# Reshaping a nanobody against CutA

The starting design was a 118-residue nanobody directed at CutA, a bacterial divalent-cation tolerance protein.

Target: MSVNVILCTVPKYEVARNIALALVENNIAACVNIVPSVTSVYRWEGKTETDQECQLLIKTTAEKVEQAYLLVKSQHPYDVPEWLVIPNVDGSPEYLRWIQNQTRQTKDGPRKLIK

Starting nanobody: QVQLVESGGGLVQPGGSLRLSCAASGFTFSKRGMNWYRQVPGQGLEWVTSINTDGRTSYADSVKGRFTVSRDNPKSTVSLQMNSLKPEDTGVYYCMAKGYIPGTGYHWGQGTQVTVSS

Computed backbone of the complex, before any changes:
Amino acid sequence: MSVNVILCTVPKYEVARNIALALVENNIAACVNIVPSVTSVYRWEGKTETDQECQLLIKTTAEKVEQAYLLVKSQHPYDVPEWLVIPNVDGSPEYLRWIQNQTRQTKDGPRKLIK
Amino acid sequence: QVQLVESGGGLVQPGGSLRLSCAASGFTFSKRGMNWYRQVPGQGLEWVTSINTDGRTSYADSVKGRFTVSRDNPKSTVSLQMNSLKPEDTGVYYCMAKGYIPGTGYHWGQGTQVTVSS
Repeated sequence: MSVNVILCTVPKYEVARNIALALVENNIAACVNIVPSVTSVYRWEGKTETDQECQLLIKTTAEKVEQAYLLVKSQHPYDVPEWLVIPNVDGSPEYLRWIQNQTRQTKDGPRKLIK
Repeated sequence: QVQLVESGGGLVQPGGSLRLSCAASGFTFSKRGMNWYRQVPGQGLEWVTSINTDGRTSYADSVKGRFTVSRDNPKSTVSLQMNSLKPEDTGVYYCMAKGYIPGTGYHWGQGTQVTVSS
């Protein structure tokens, strides 16, 4: 399954942390990076605005993207959060395989303790 | 001015129930999704539940089956029924009114304390 990286900003760190934990603990993402301080610059209602936010980098598979979106949307402070999907991400075979394994619990593969 | 005021917290023994309420004013309540969060002692803020504008709900796994969120749009209130309470549910519970997109604002209440202890 192809590996995707998803960009999602969250305006409050503790909410970002909760989202990241939920994604990983439910095997929806293998890893979520939280970049704790990004400056967002944008125009809104005719004015240039500057906000401090957190940036999530969600590492998952294409199969899990919709499930990740629904979880994030439910917990996110905005109904239309930033959600940008970078598809078909290449990388080292071992790291890509790890992402695929973490986001899919297989009954047919080797049995290991879940962390 | 936007206000969200939580109430209904208190001390309860394990296995007990509480009903929290969040009264909203200063915005069009029916057009906002609403969340409940809790601040657990020694831990960060934790999402508990959401209810969208058309009544669809979502719950954290830790509370699913025990907690029920509801909204009353004519009264501009959201409620959280908490049953089978556990010591792990102890914390300050906040309601939040969601914004639509960045720049439209989102709002937190002041919180209400829930303590589950024998």

Residues are numbered sequentially along each chain, with no special antibody convention. All structures and binding effects here are computed predictions, and none of these nanobodies was made or tested.

The nanobody's CDR3 ran along the target's H76–V80 loop and reached across to W44 on a target strand. Its framework residues Y37, L45, W47 and W108 rested against the target surface formed by K12, E14, V15 and Q75, while CDR1 and CDR2 each supplied a hydrogen bond to the backbone of target S74.

Each candidate was built from the reference, meaning the best design up to that point, and compared with it. Substitutions always refer to the nanobody.

## G99E+Y100I

These CDR3 neighbors paired backbone to backbone with the target loop: G99 with P77 and D79, and Y100 with D79 and V80. The tyrosine also leaned on V80. The candidate was predicted to impair binding severely, and no reliable pose emerged. A glutamate near target D79 might be repelled, and a branched isoleucine might disturb the pairing, but their effects could not be separated.

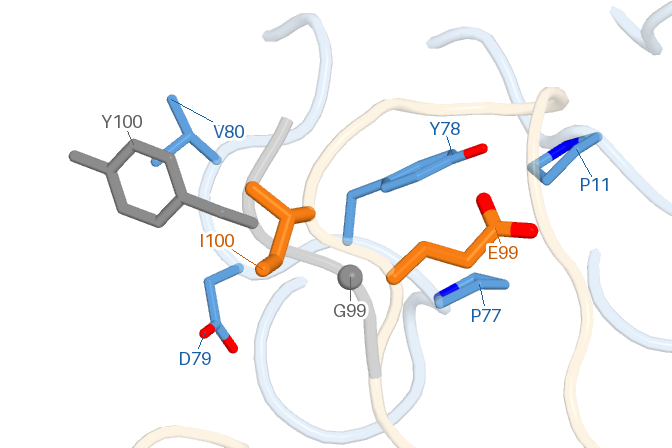
G99E+Y100I overlaid on the reference pose near target P77, D79 and V80, with old side chains in gray, new ones in orange and target residues in blue. Here and below, any dashes link polar atoms that lie close in one sampled model; some don't hold up in repeat predictions, and the text doesn't count them.

## Y106W

In CDR3, Y106 lay against target P11, P77 and Y78. With tryptophan there, predicted binding was essentially unchanged, so the reference stayed. The larger ring kept those partners and reached target K12, while the nanobody's W108 lost touch with V15. The gain and loss may have canceled.

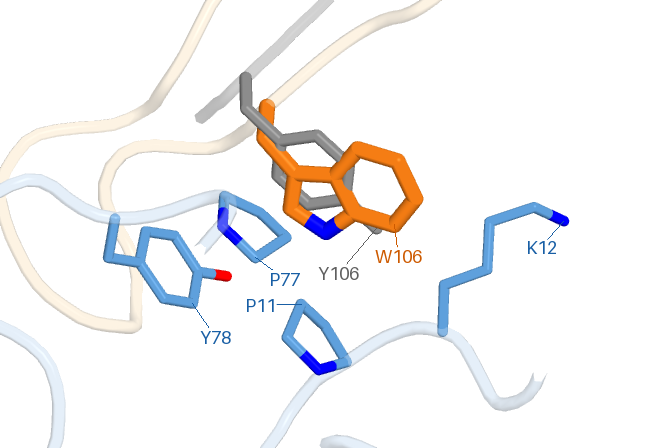
Y106W with target P11, K12, P77 and Y78.

## K98S

CDR3's K98 hydrogen-bonded to the backbone of target K73 and H76, lay along P77 and formed a salt bridge with D79. Serine was predicted to diminish binding drastically, leaving the nanobody without a dependable placement. This single substitution pointed to the lysine as an anchor, probably because its long chain delivered a positive charge to both backbone oxygens and an acid.

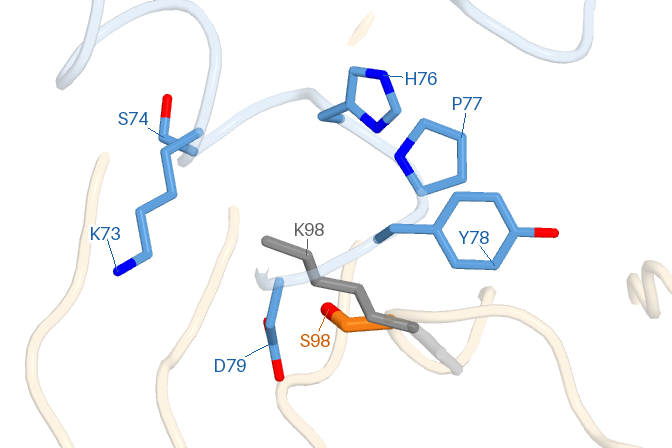
K98S laid onto the reference pose beside target K73, H76, P77 and D79.

## M96D+Y106D

Both CDR3 residues touched target P77, and Y106 also covered P11 and Y78. The double aspartate was far inferior by the score, and its pose was uncertain. Prolines and aromatic rings offer a charged group little in return for the water it sheds, which could have counted against either substitution.

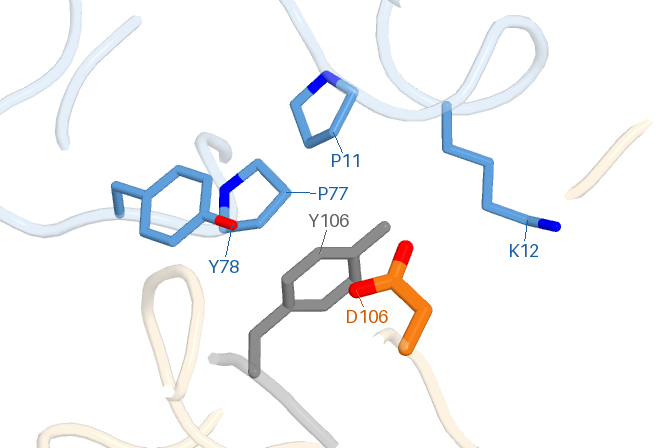
Y106D superimposed on the reference pose, with target P11, P77 and Y78.

## G99I+G103Y

This candidate replaced two CDR3 glycines: G99, paired with the backbone of target P77 and D79, and G103, whose backbone hydrogen-bonded to target W44. Predicted binding was sharply reduced, with no trustworthy arrangement of the complex. Glycine fits tight spaces and turns that bulky residues cannot, so either change may have distorted the loop.

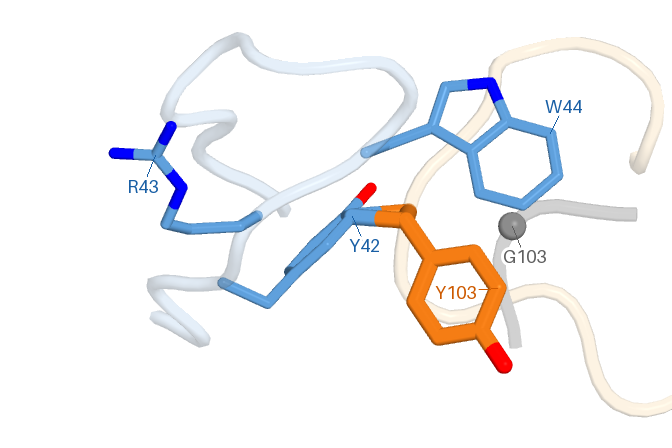
G103Y near target Y42, R43 and W44.

## G99N+I101M

Close to G99 and its backbone bonds with target P77 and D79, I101 made nonpolar contact with target W44 and V80. The pair was predicted to impair binding, and the model could not place it with confidence. Every candidate that replaced G99 had now lost ground, although always alongside a second substitution.

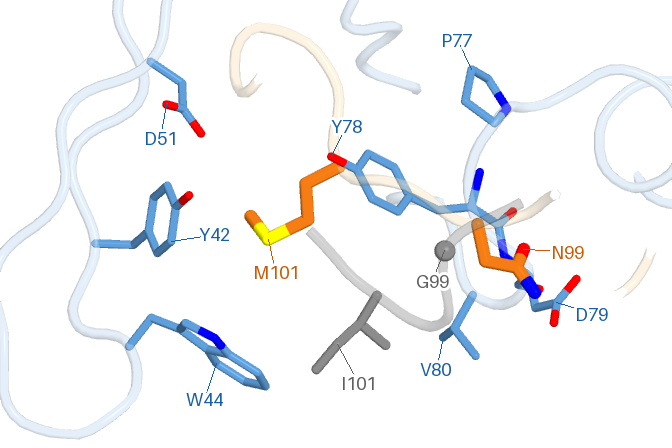
G99N+I101M overlaid on the reference pose among target W44, P77, D79 and V80.

## K98Y+T104G

K98 tied CDR3 to target K73, H76, P77 and D79, while T104 rested on target W44. Predicted binding fell steeply, and no convincing pose was found. Tyrosine cannot form the lysine's salt bridge. Given the result with serine, losing K98 could have been enough, leaving the effect of G104 unknown.

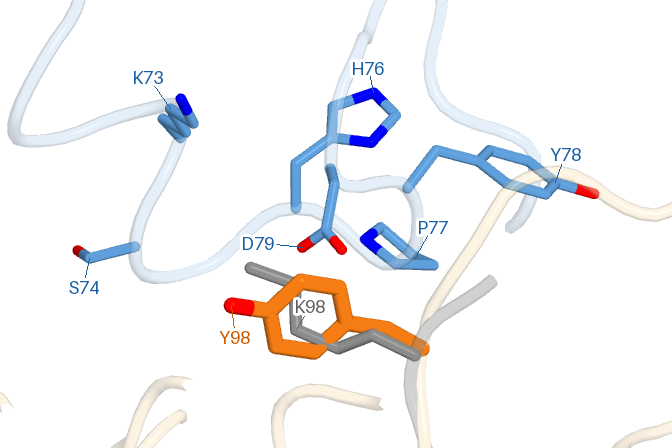
K98Y laid onto the reference pose near target K73, H76, P77 and D79.

## N35S+T104D

N35 in CDR1 hydrogen-bonded to the backbone of target S74, and T104 in CDR3 sat against target W44. Together the substitutions were predicted to improve binding, and this candidate became the reference.

S35 only grazed S74, while D104 kept the W44 contact. Elsewhere, the nanobody's L45 reached K12, and K98 gained a bond to the S74 backbone but lost its D79 salt bridge. W108 slipped off V15. These mixed changes did not clearly explain the gain or show which substitution caused it.

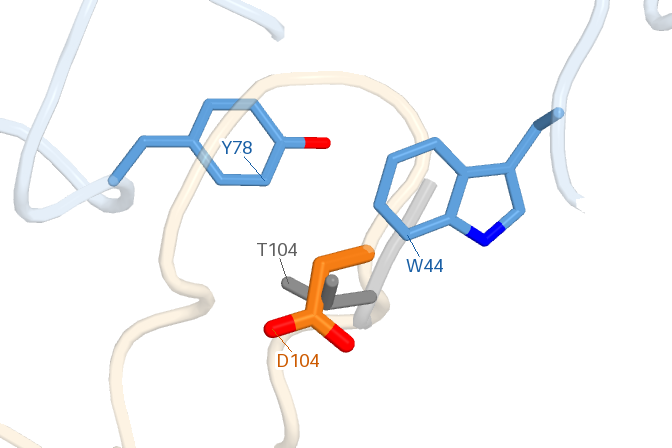
T104D with target W44 and Y78.

## S58Y+K98R

S58 in CDR2 brushed target S74. K98 now bonded to the backbone of target K73, S74 and H76 and lay against P77 and D79. The candidate was inferior by the score and lacked a well-defined pose. Arginine kept the charge, but its broad, flat tip may have fitted poorly among the backbone oxygens. The added tyrosine could also have been responsible.

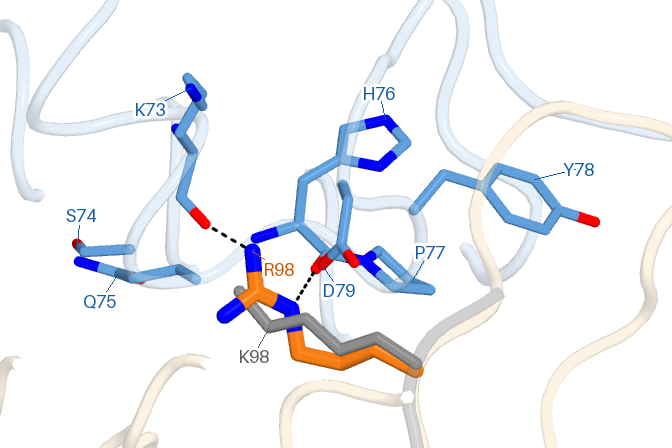
K98R beside target K73, S74, H76, P77 and D79.

## R32G+I101F

R32 in CDR1 made only glancing contact with target D79, whereas I101 nestled against target W44 and V80. These substitutions were predicted to diminish binding greatly, and the docking became unreliable. Phenylalanine may have been too large for the space, or removing a positive charge near D79 may have mattered more than the light contact suggested.

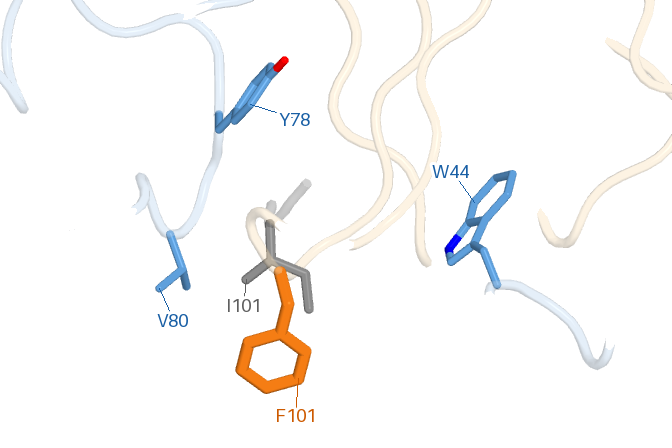
I101F among target W44, Y78 and V80.

## S50T+D104F

CDR2's S50 hydrogen-bonded to the backbone of target S74, and D104 lay on target W44. Predicted binding was reduced, with no settled pose to inspect. An aromatic ring might seem a natural partner for tryptophan, but it brought no net benefit in this pairing. Threonine's extra methyl group could also have crowded the S74 bond.

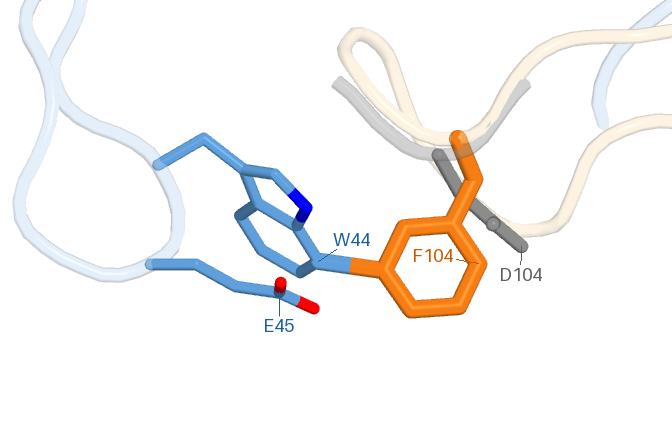
D104F next to target W44 and E45.

## S35V+P102V

S35 was just within reach of target S74, and P102, in the middle of CDR3, touched target Y78. The two valines were predicted to boost binding substantially and were carried forward in a new reference.

V35 still only skimmed S74, but V102 contacted target Y42 as well as Y78. The nanobody's K98 recovered its D79 salt bridge and gave up its bond to S74. Replacing proline may have let the loop settle against both tyrosines, though V35 may also have contributed.

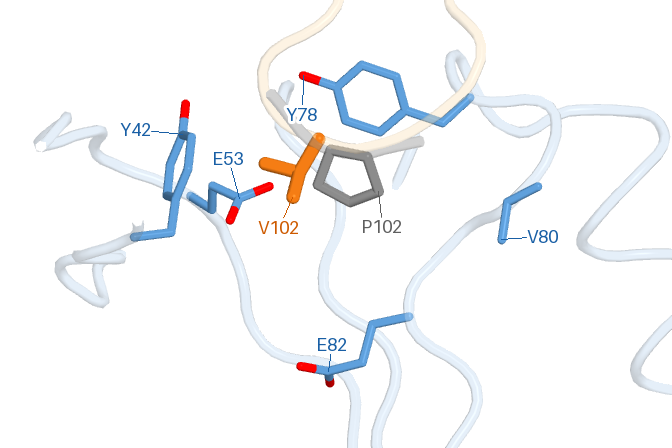
P102V with target Y42, E53, Y78, V80 and E82.

## Y100M+D104L

Y100 paired with the backbone of target D79 and V80 and leaned on V80, while D104 met target W44. This candidate was far inferior by the score and could not be positioned reliably. Methionine can make the same backbone bonds, so the trouble may have been the missing ring, or another hydrophobic residue replacing D104.

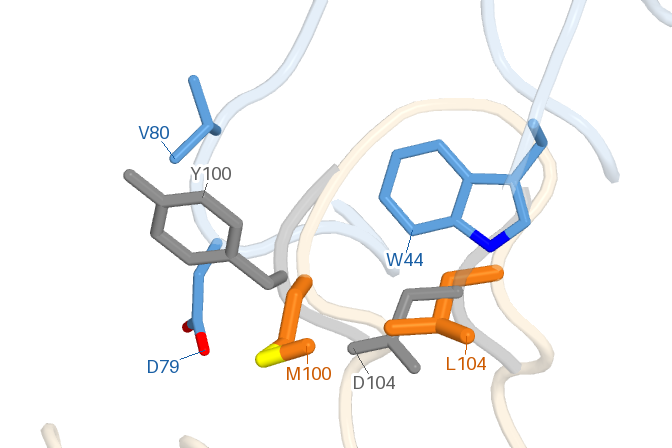
Y100M+D104L near target W44, D79 and V80.

## V35F

V35 had only marginal contact with target S74. Phenylalanine was predicted to impair binding heavily. The ring pressed against target S74, Q75 and H76, and the nanobody's K98 lost its hydrogen bond to the H76 backbone. The added contact apparently came at the anchor's expense, suggesting that position 35 had room only for a modest side chain.

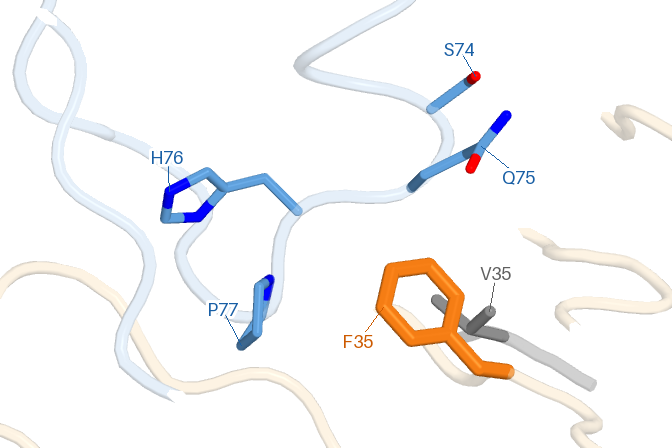
V35F beside target S74, Q75, H76 and P77.

## G103D+Y106F

G103 made a backbone hydrogen bond to target W44, and Y106 covered target P11, P77 and Y78. Predicted binding was greatly reduced.

F106 kept the tyrosine's partners and added K12. D103 bonded through its backbone to Y78 instead of W44 and sat near the like-charged target D51. The nanobody's Y100 and V102 gained contact with W44, and W47 with S74, but V102 left Y78 and K98 lost its salt bridge. Charge repulsion and a shifted loop seemed the likelier cause, although neither substitution was tried alone.

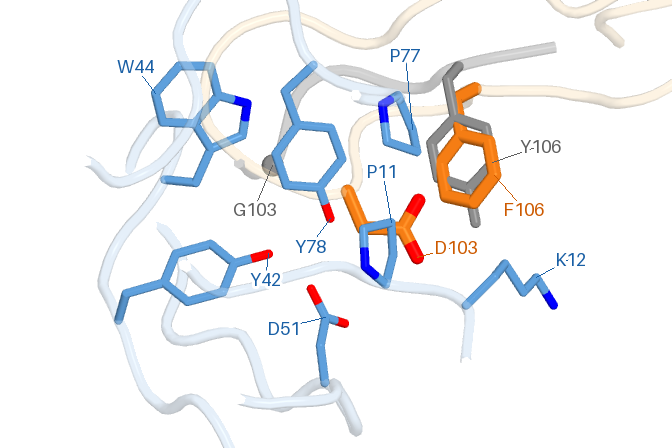
G103D+Y106F with target P11, K12, W44, D51, P77 and Y78.

## V102R

V102 rested against target Y42 and Y78. With arginine in its place, predicted binding was improved, and the candidate became the reference. R102 gave up Y78 but stayed against Y42, hydrogen-bonded to target T9 and formed salt bridges with target E53 and E82. Its length probably let it carry a positive charge past the aromatic surface to acids that valine had left unpaired.

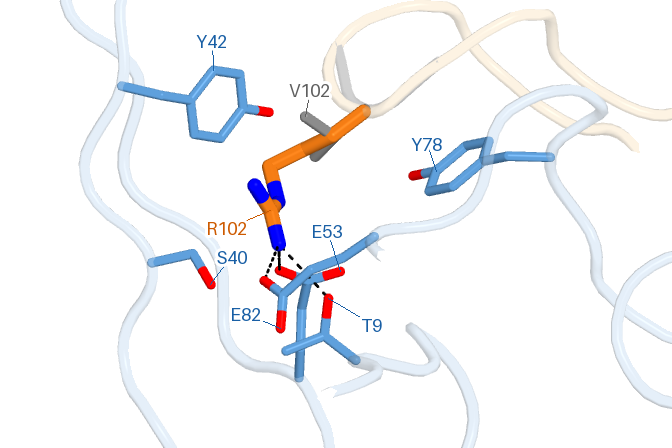
V102R with target T9, Y42, E53 and E82.

## N35V+P102R+T104D

The best design overall carried these three substitutions relative to the start. It was predicted to bind far better than the starting nanobody, and its interface was modelled with confidence.

Final nanobody: QVQLVESGGGLVQPGGSLRLSCAASGFTFSKRGMVWYRQVPGQGLEWVTSINTDGRTSYADSVKGRFTVSRDNPKSTVSLQMNSLKPEDTGVYYCMAKGYIRGDGYHWGQGTQVTVSS

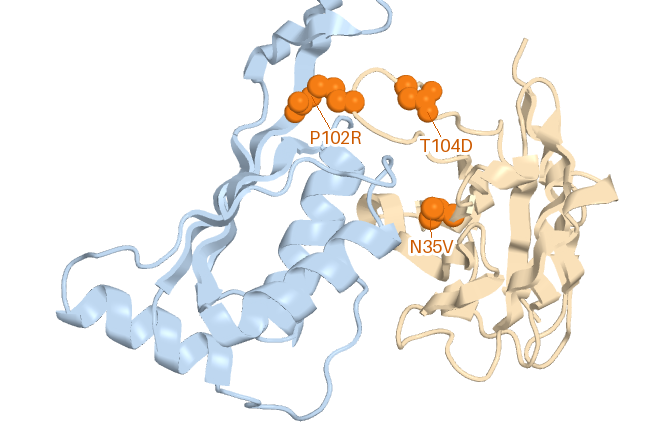
The final complex, with CutA in pale blue, the nanobody in pale orange and the side chains that differ from the start as orange spheres.

## What CutA wants from a binder

The predictions favored a CDR3 that followed the target's H76–V80 loop, with a positive side chain on either side of the backbone pairing. Lysine at nanobody position 98 engaged target D79 and nearby backbone oxygens, and arginine at 102 reached target E53 and E82. Single substitutions supported both choices.

Between them, the favored designs kept G99 and Y100 for the pairing and I101 against target W44 and V80. G103 and D104 also met W44, though the evidence for all these positions came only from paired substitutions. Position 106 suited an aromatic ring over target P11, P77 and Y78, with tyrosine and tryptophan about equal, and M96 added nonpolar contact with P77. Position 35 did best with a compact residue such as valine. Framework residues Y37, L45, W47 and W108, which were never varied, supported the rest of the interface along with S50 in CDR2.

The predictions argued against removing K98 or putting a bulky ring at 35. More tentatively, they disfavored replacing the glycines at 99 and 103, placing acids near target D51 or over the proline patch, and using large hydrophobic residues at 104.